# Side-chain swaps in a minibinder against a YCII-related domain-containing protein

The target is a YCII-related domain-containing protein.

Target sequence: MTQYLMSVLNDADTRATEAEAAAIDVFNAKMRADGHWVFAGGLAAPGSATVVDARDGQPVFTDGPYLESKEHIVGFWIVEAAHLDEALRLAAAGSKACNRRVELRPFLGA

Starting binder, 75 residues: NSAEEFRDQAKEIIEDWKEEDDKDDEEFYEAAEDLVDALVDVMEAKENGEDEDTIRKLREDFAEARAELIEVANQ

Backbone model:
């Protein structure tokens, strides 16, 4: 089994509707029932981010996301799947449930 | 209107999963459909302007359906 990150993109600047939240609940339950679930979470808005850089000894803290872009992730799933084809089907189902684009990326060394 | 749109979209997603699923997960799909129906009942009650006690009881039913879905998913 390989682990994948499914990153949810902000195709609209609005929070999930109640209907989208319920569809996500069903999708999450399906991932658990089928043994694909590892972890998932929603992320606070990019304005809550802090970039920390301590490579030169003293930490430097910069408010905001590391990318100043209209595009950012709003949540993610970490799932297990036997094959890329299966992972793509999970990502498609997740994309439909949350009504947003999902980026699928395998973990290194899985 | 909104409730009807949610019902149609959610049922289509569930039907797509049933068609692609090679497991017999009848209990799971019944729980998932029950969750959808319970949320639709809440949405319709709000749209129809039903009283707060009615909406609260329907939200309790939704919470129970959600709990059952989670329980079935973890079996």
């Amino acid at each position: 089994m390989t682990q994948y990150l499914m990153s949810v993109l902000n195709d609209a600047d609005t929070r999930a509707t109640e209907a989208e939240a319920a569809a996500i609940d069903v999708f999450n339950a399906k991932m658990r029932a089928d043994g694909h679930w590892v972890f998932a979470g929603g992320l606070a808005a990019p304005g809550s981010a802090t970039v920390v850089d301590a490579r030169d000894g003293q930490p430097v803290f910069t408010d905001g996301p590391y990318l100043e872009s209209k595009e950012h992730i709003v949540g993610f799933w970490i799932v297990e799947a036997a094959h890329l084809d299966e992972a793509l089907r999970l990502a498609a189902a997740g994309s439909k449930a949350c009504n947003r684009r999902v980026e699928l990326r395998p973990f290194l060394g899985a | 209107n909104s409730a009807e749109e949610f019902r149609d979209q959610a049922k289509e997603i569930i039907e797509d999963w049933k068609e692609e699923d090679d497991k017999d997960d009848e209990e799971f799909y019944e729980a998932a459909e029950d969750l959808v129906d319970a949320l639709v009942d809440v949405m319709e009650a709000k749209e129809n302007g039903e009283d707060e006690d009615t909406i609260r009881k329907l939200r309790e039913d939704f919470a129970e359906a959600r709990a059952e879905l989670i329980e079935v998913a973890n079996q």

All structures and binding effects described here are computed, and only experiments could confirm them.

Mutant 1. Swapping binder leucine 39 to phenylalanine and asparagine 74 to arginine leaves the ranking about the same. On helix 2, Leu39 lies against target Glu18, and the larger ring extends that contact to Ala19 and Ala22. On helix 3, Asn74 only grazes target Arg32, and Arg74 puts a second positive charge beside it. Binder Asp16 also loses its salt bridge to target Lys96, and binder Trp17 its contact with target Ala93. The gains and losses may cancel, and the starting binder remains the working design.

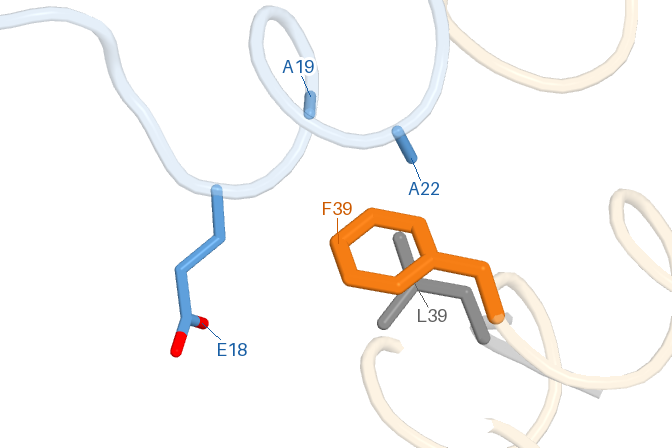
Binder leucine 39 to phenylalanine, with the old side chain in gray, the new one in orange and target Glu18, Ala19 and Ala22 in blue. Each close-up shows one of several predicted models, with close polar atoms joined by dashes; the text counts only contacts that most of the models share.

Mutant 2. With binder leucine 39 to phenylalanine and arginine 66 to alanine, the design ranks far worse. In the working design, Arg66 on helix 3 rests against target Asp25 and forms a salt bridge with it, which alanine has neither the reach nor the charge to do. The mutant has no reliable placement on the target. Phe39 was tolerated in mutant 1, so the loss of Arg66 is the likelier cause, although the pair does not isolate it.

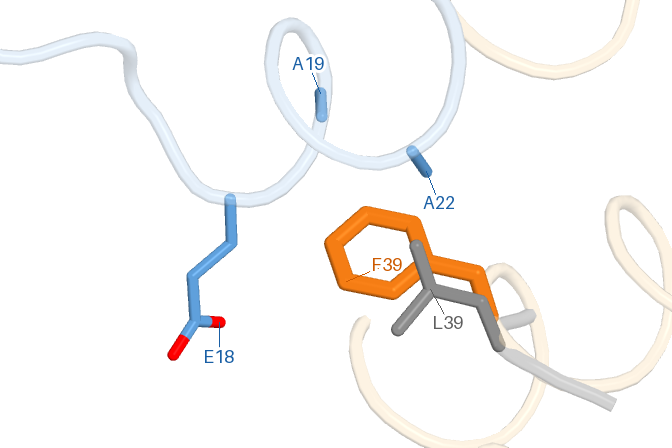
Binder leucine 39 to phenylalanine, shown with target Glu18, Ala19 and Ala22.

Mutant 3. Changing binder tryptophan 17 to arginine and alanine 32 to valine is predicted to be very harmful. Trp17, on helix 1, spreads its ring over target Val26, Phe27, Lys30 and Ala93, while Ala32, on helix 2, just brushes target Val26. Arginine would bring a positive charge to a largely nonpolar patch that already includes a lysine, and valine adds bulk where there may be little room. No dependable pose emerges, and either swap could be responsible.

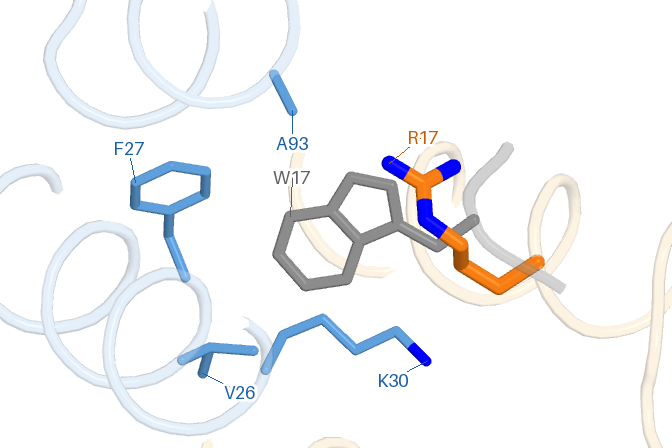
Binder tryptophan 17 to arginine, with the mutant laid onto the earlier design's pose beside target Val26, Phe27, Lys30 and Ala93.

Mutant 4. Binder arginine 66 to tyrosine, made alone, ranks worse. Tyrosine is large and can donate a hydrogen bond, but it cannot reproduce the charge pairing with target Asp25. The mutant's position on the target is uncertain, so the lost salt bridge is an inferred explanation.

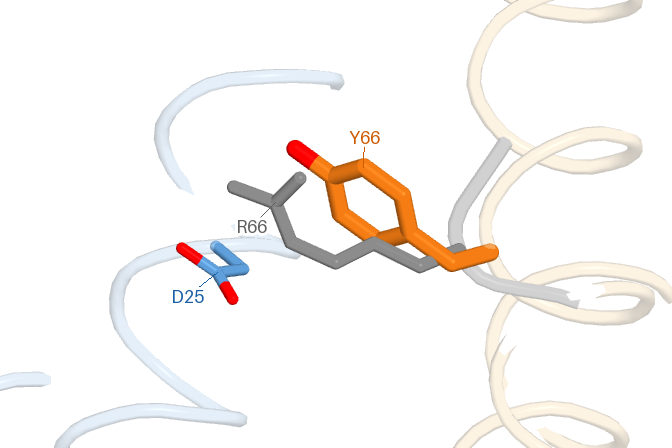
Binder arginine 66 to tyrosine, shown with target Asp25.

Mutant 5. When binder alanine 32 goes to leucine, the modelled interaction gets much weaker. The light contact between Ala32 and target Val26 might suggest a gap to fill, yet the leucine mutant finds no convincing pose. Alanine may already occupy the available space, so that a larger group crowds the target or the binder's own helices.

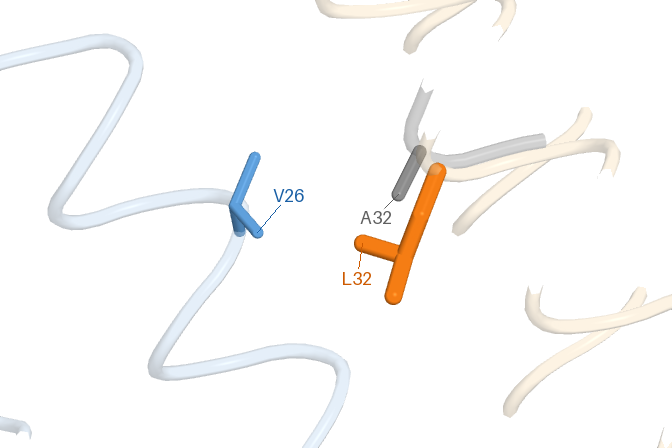
Binder alanine 32 to leucine, shown with target Val26.

Mutant 6. Binder aspartate 25 to glutamine, together with tyrosine 29 to phenylalanine, ranks better. The binder's Asp25, in the loop between helices 1 and 2, has no steady contact with the target, whereas the longer, neutral Gln25 hydrogen-bonds to target Asp34. On helix 2, the hydrogen bond from Tyr29 to target Lys30 gives way to packing of Phe29 against the same lysine. Removing a negative charge near an acidic target residue could help, as could the nonpolar contact, but their shares cannot be separated. Both swaps enter the working design.

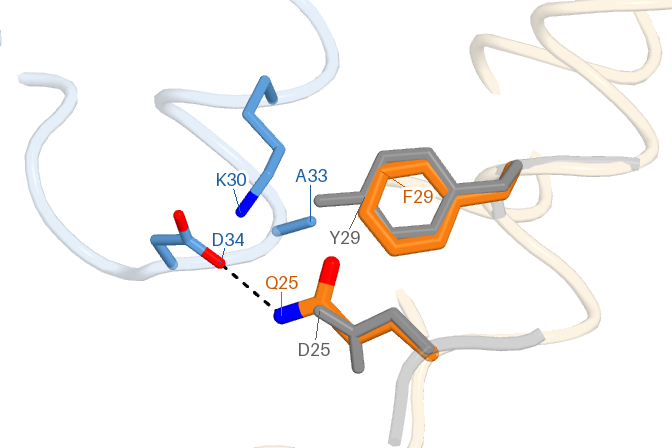
Binder aspartate 25 to glutamine and tyrosine 29 to phenylalanine, shown with target Lys30, Ala33 and Asp34.

Mutant 7. The swap of binder alanine 32 to arginine ranks far lower. A long, charged side chain replaces the methyl group next to target Val26, and the binder can no longer be placed with confidence. Leucine and arginine differ greatly in polarity but fare alike here, which points to size as the shared problem.

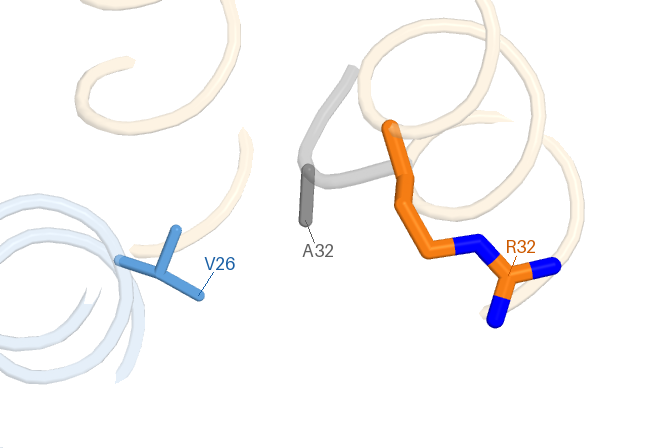
Binder alanine 32 to arginine, with the mutant laid onto the earlier design's pose beside target Val26.

Mutant 8. Binder leucine 35 to methionine and leucine 69 to phenylalanine together make the modelled interaction much weaker. Leu35, on helix 2, only skims target Ala22, Asp25 and Val26, while Leu69, on helix 3, sits against target Val26 and Ala29. Both replacements are nonpolar, so a mismatch of shape is plausible. With no trustworthy pose for the mutant, the effect cannot be assigned to either swap.

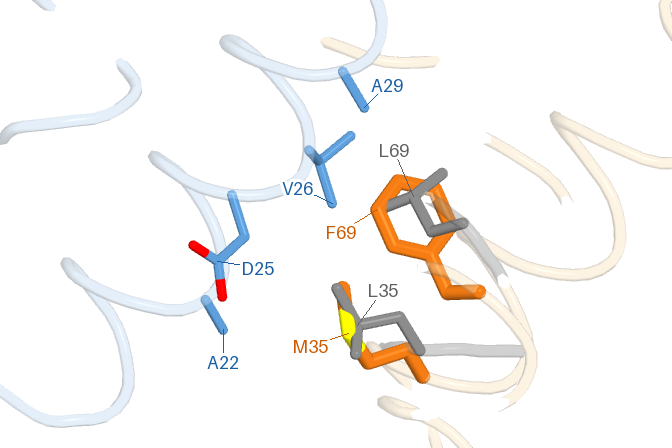
Binder leucine 69 to phenylalanine and leucine 35 to methionine, shown with target Ala22, Asp25, Val26 and Ala29.

Mutant 9. Swapping binder leucine 39 to lysine and arginine 59 to glutamate is predicted to be helpful. Before the change, Leu39 packs against target Glu18, and Arg59 on helix 3 supplies the salt bridge. Lys39 now does both jobs and also lies against target Ala22. Elsewhere, binder Phe28 gains contact with target Ala33, and binder Met43 with target Ala19. Glu59 places a negative charge near target Glu18, which would normally be unfavorable, so the new packing and relocated bridge presumably outweigh it. The pair is carried forward.

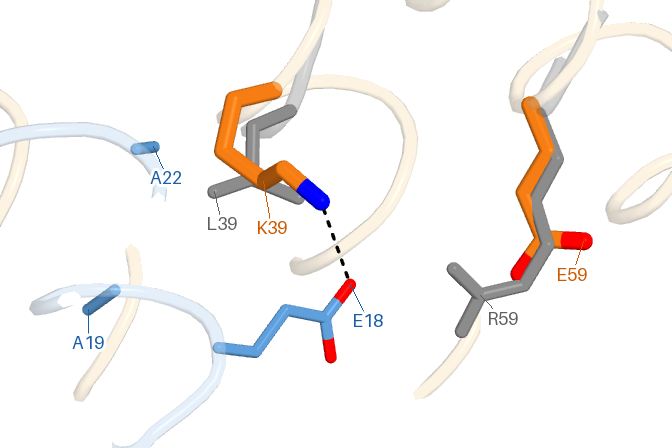
Binder leucine 39 to lysine and arginine 59 to glutamate, shown with target Glu18, Ala19 and Ala22.

Mutant 10. Replacing binder arginine 66 with leucine lowers the ranking. Leu66 still rests on target Asp25, but the salt bridge is gone. Because packing survives, the result suggests that the charge itself matters, and Arg66 stays.

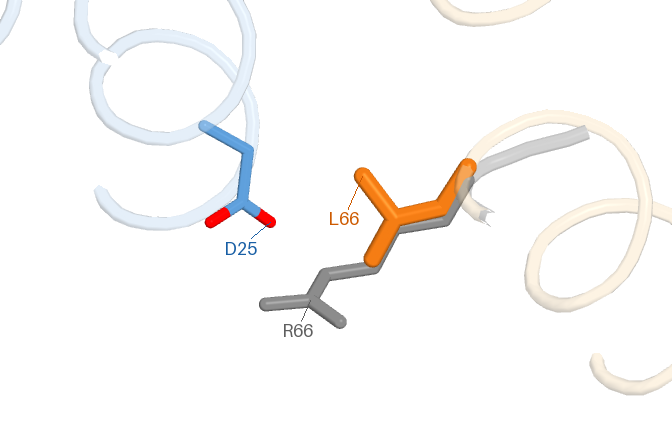
Binder arginine 66 to leucine, shown with target Asp25.

Mutant 11. The combination of binder aspartate 21 to glutamate and arginine 66 to phenylalanine ranks far worse. In the loop, Glu21 behaves like Asp21, bridging to target Lys30 while lying near the like-charged target Asp34. Phe66, however, hardly reaches target Asp25, and the binder shifts on the target. Binder Trp17 picks up target Ala93, but binder Lys39 loses its packing and salt bridge with target Glu18, and binder Met43 leaves target Ala19. The other results at position 66 make Phe66 the main suspect, though Glu21 is not tested alone.

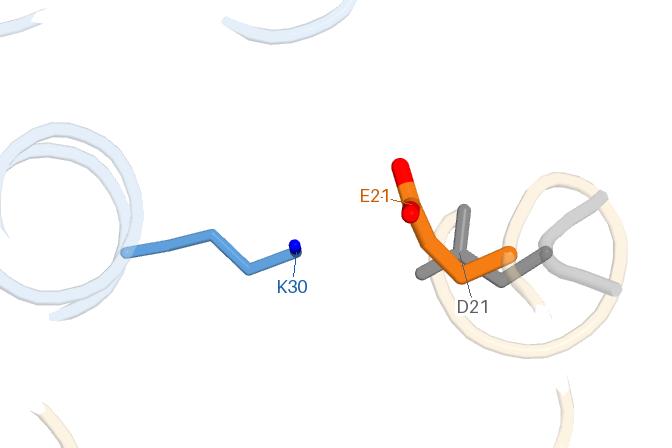
Binder aspartate 21 to glutamate, with the old binder laid onto the new pose beside target Lys30.

Mutant 12. With binder alanine 10 changed to valine, the modelled interaction gets stronger. Ala10, on helix 1, makes no consistent contact with the target, while Val10 reaches target Ala23 and Val26. Along the same helix, binder Ile13 gains contact with target Ala97, and Trp17 with target Ala93. The branched side chain appears to fill a small nonpolar gap and help seat the helix. Val10 joins the working design.

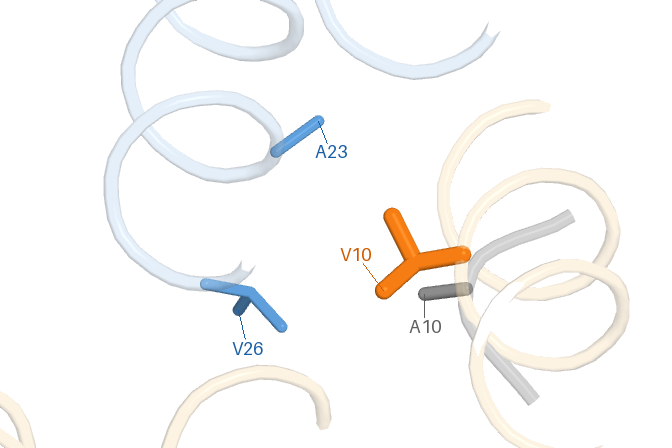
Binder alanine 10 to valine, shown with target Ala23 and Val26.

Mutant 13. Binder glutamate 12 to aspartate is predicted to be harmless, with about the same ranking. Glu12, on helix 1, makes only marginal contact with target Lys96, and Asp12 forms a salt bridge to it. That lysine already pairs with binder Asp16, which may be why another acidic partner adds little. The working design keeps Glu12.

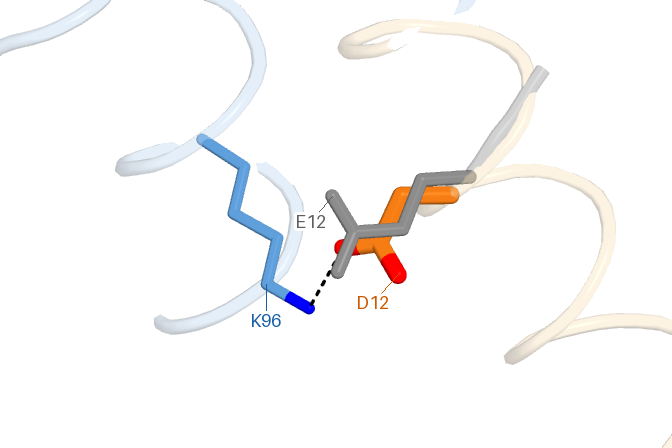
Binder glutamate 12 to aspartate, shown with target Lys96.

Mutant 14. Swapping binder tryptophan 17 to leucine and leucine 35 to tyrosine leaves the ranking essentially unchanged. Leu17 keeps the contact with target Lys30 but gives up Val26, Phe27 and Ala93. Where Leu35 brushes target Ala22 and Val26, Tyr35 packs against both and against target Asp25, to which it also hydrogen-bonds. Contacts along helix 1 rearrange: binder Phe6 gains target Glu18, and binder Gln9 and Val10 gain target Ala19. In exchange, Phe6 and Val10 lose target Ala23, and Gln9 loses its hydrogen bond to the backbone of target Lys96. Neither swap is kept.

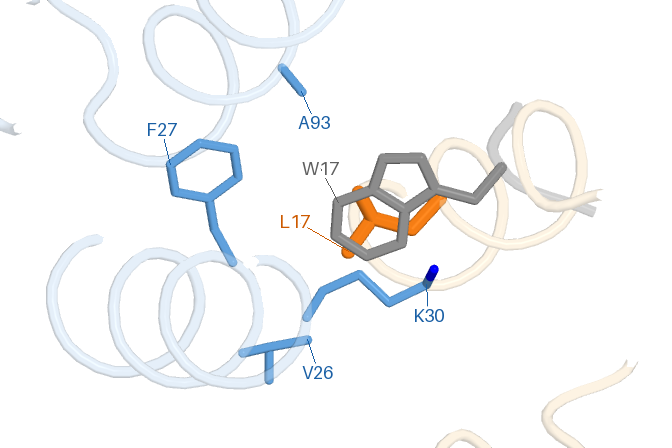
Binder tryptophan 17 to leucine, shown with target Val26, Phe27, Lys30 and Ala93.

Mutant 15. On its own, binder leucine 35 to tyrosine ranks lower. Tyr35 makes the same contacts as in mutant 14, including the hydrogen bond to target Asp25. However, binder Arg66 no longer packs against that aspartate, and binder Met43 loses target Ala19. The ring may gain its contacts at the expense of existing ones. Its better showing beside Leu17 suggests that the smaller residue leaves room to accommodate it, although the contacts do not establish this.

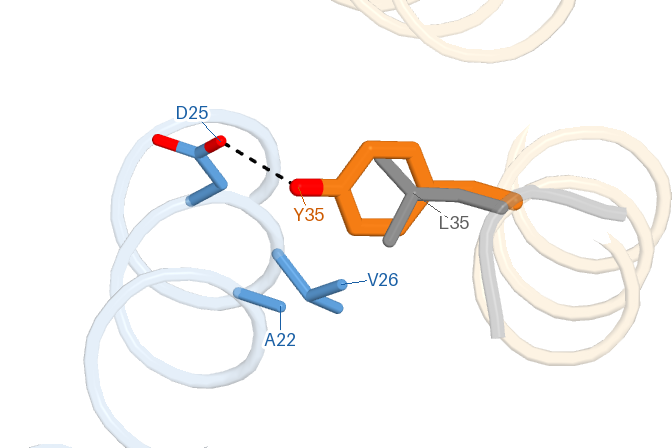
Binder leucine 35 to tyrosine, shown with target Ala22, Asp25 and Val26.

Mutant 16. Binder arginine 66 to tyrosine, now made in the current working design, is predicted to be very harmful. Tyr66 lies against target Asp25 without a salt bridge, and binder Trp17 loses contact with target Ala93. As with leucine, touching the aspartate seems a poor substitute for pairing with its charge.

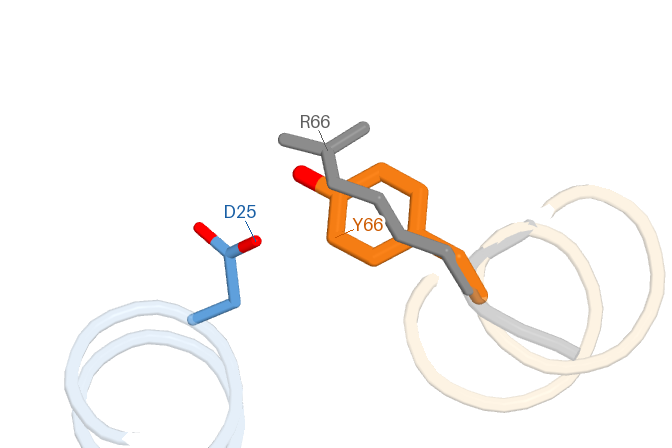
Binder arginine 66 to tyrosine, shown with target Asp25.

Mutant 17. Combining binder leucine 35 to tyrosine with arginine 66 to tyrosine ranks far worse. Both rings pack against target Asp25, and Tyr35 hydrogen-bonds to it while also covering target Ala22 and Val26. The salt bridge is absent, binder Phe6 loses target Ala23, and binder Met43 loses target Ala19. Each swap ranks lower alone, and the neutral hydrogen bond apparently cannot replace the ion pair. Neither is adopted.

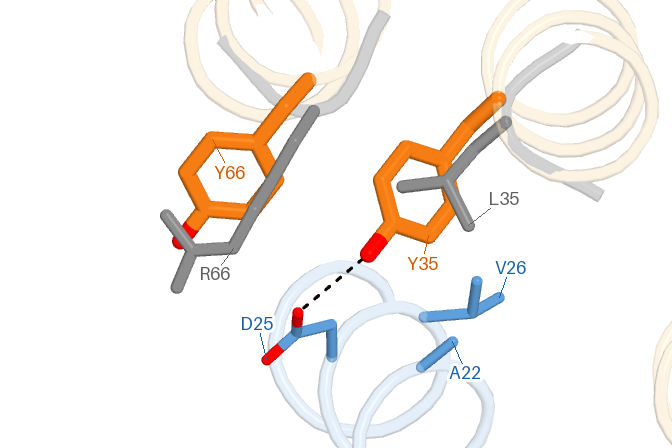
Binder leucine 35 to tyrosine and arginine 66 to tyrosine, shown with target Ala22, Asp25 and Val26.

The best design overall is mutant 12, which ranks far better than the start and has a confidently predicted interface. It carries alanine 10 to valine, aspartate 25 to glutamine, tyrosine 29 to phenylalanine, leucine 39 to lysine and arginine 59 to glutamate.

Final binder: NSAEEFRDQVKEIIEDWKEEDDKDQEEFFEAAEDLVDAKVDVMEAKENGEDEDTIRKLEEDFAEARAELIEVANQ

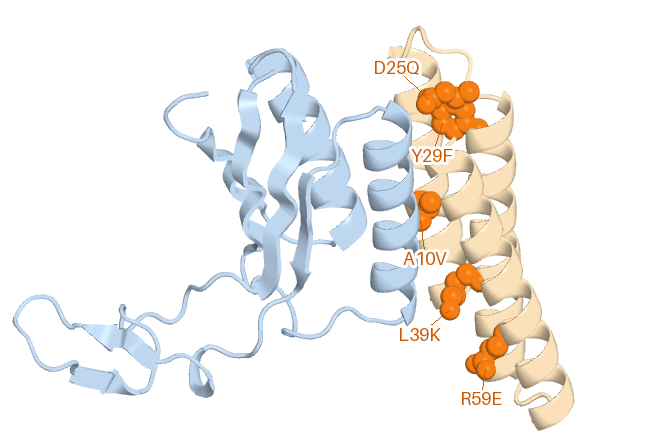
The final complex, with the target in pale blue, the binder in pale orange and the side chains that differ from the start as orange spheres.

The predictions favor a binder that covers the target's helical face from Ala19 to Ala33 with well-fitted nonpolar side chains. Binder Phe6, Val10, Trp17, Phe28, Phe29, Met43, Phe62, Leu69 and Ala73 supply that cover, and Ile13 extends it to target Lys96 and Ala97. Valine is preferred to alanine at position 10, while position 17 takes tryptophan or, alongside Tyr35, leucine.

Around this patch, the models favor complementary polar partners. The clearest need is binder Arg66 against target Asp25, since every mutant lacking it ranks lower. Binder Lys39 and Lys46 pair with target Glu18, and binder Asp16 with target Lys96. In the binder's loop, Asp21 bridges to target Lys30, Lys23 bridges to target Asp34, and neutral Gln25 hydrogen-bonds to both.

The predictions argue against an uncharged residue at binder position 66, anything bulkier than alanine at 32, and tyrosine at 35 while Trp17 is present. Arginine at 17, methionine at 35 and phenylalanine at 69 are doubtful, though each is tested only in a pair. Added contacts appear most useful where they fill open space and leave the target's acidic residues paired with a positive charge.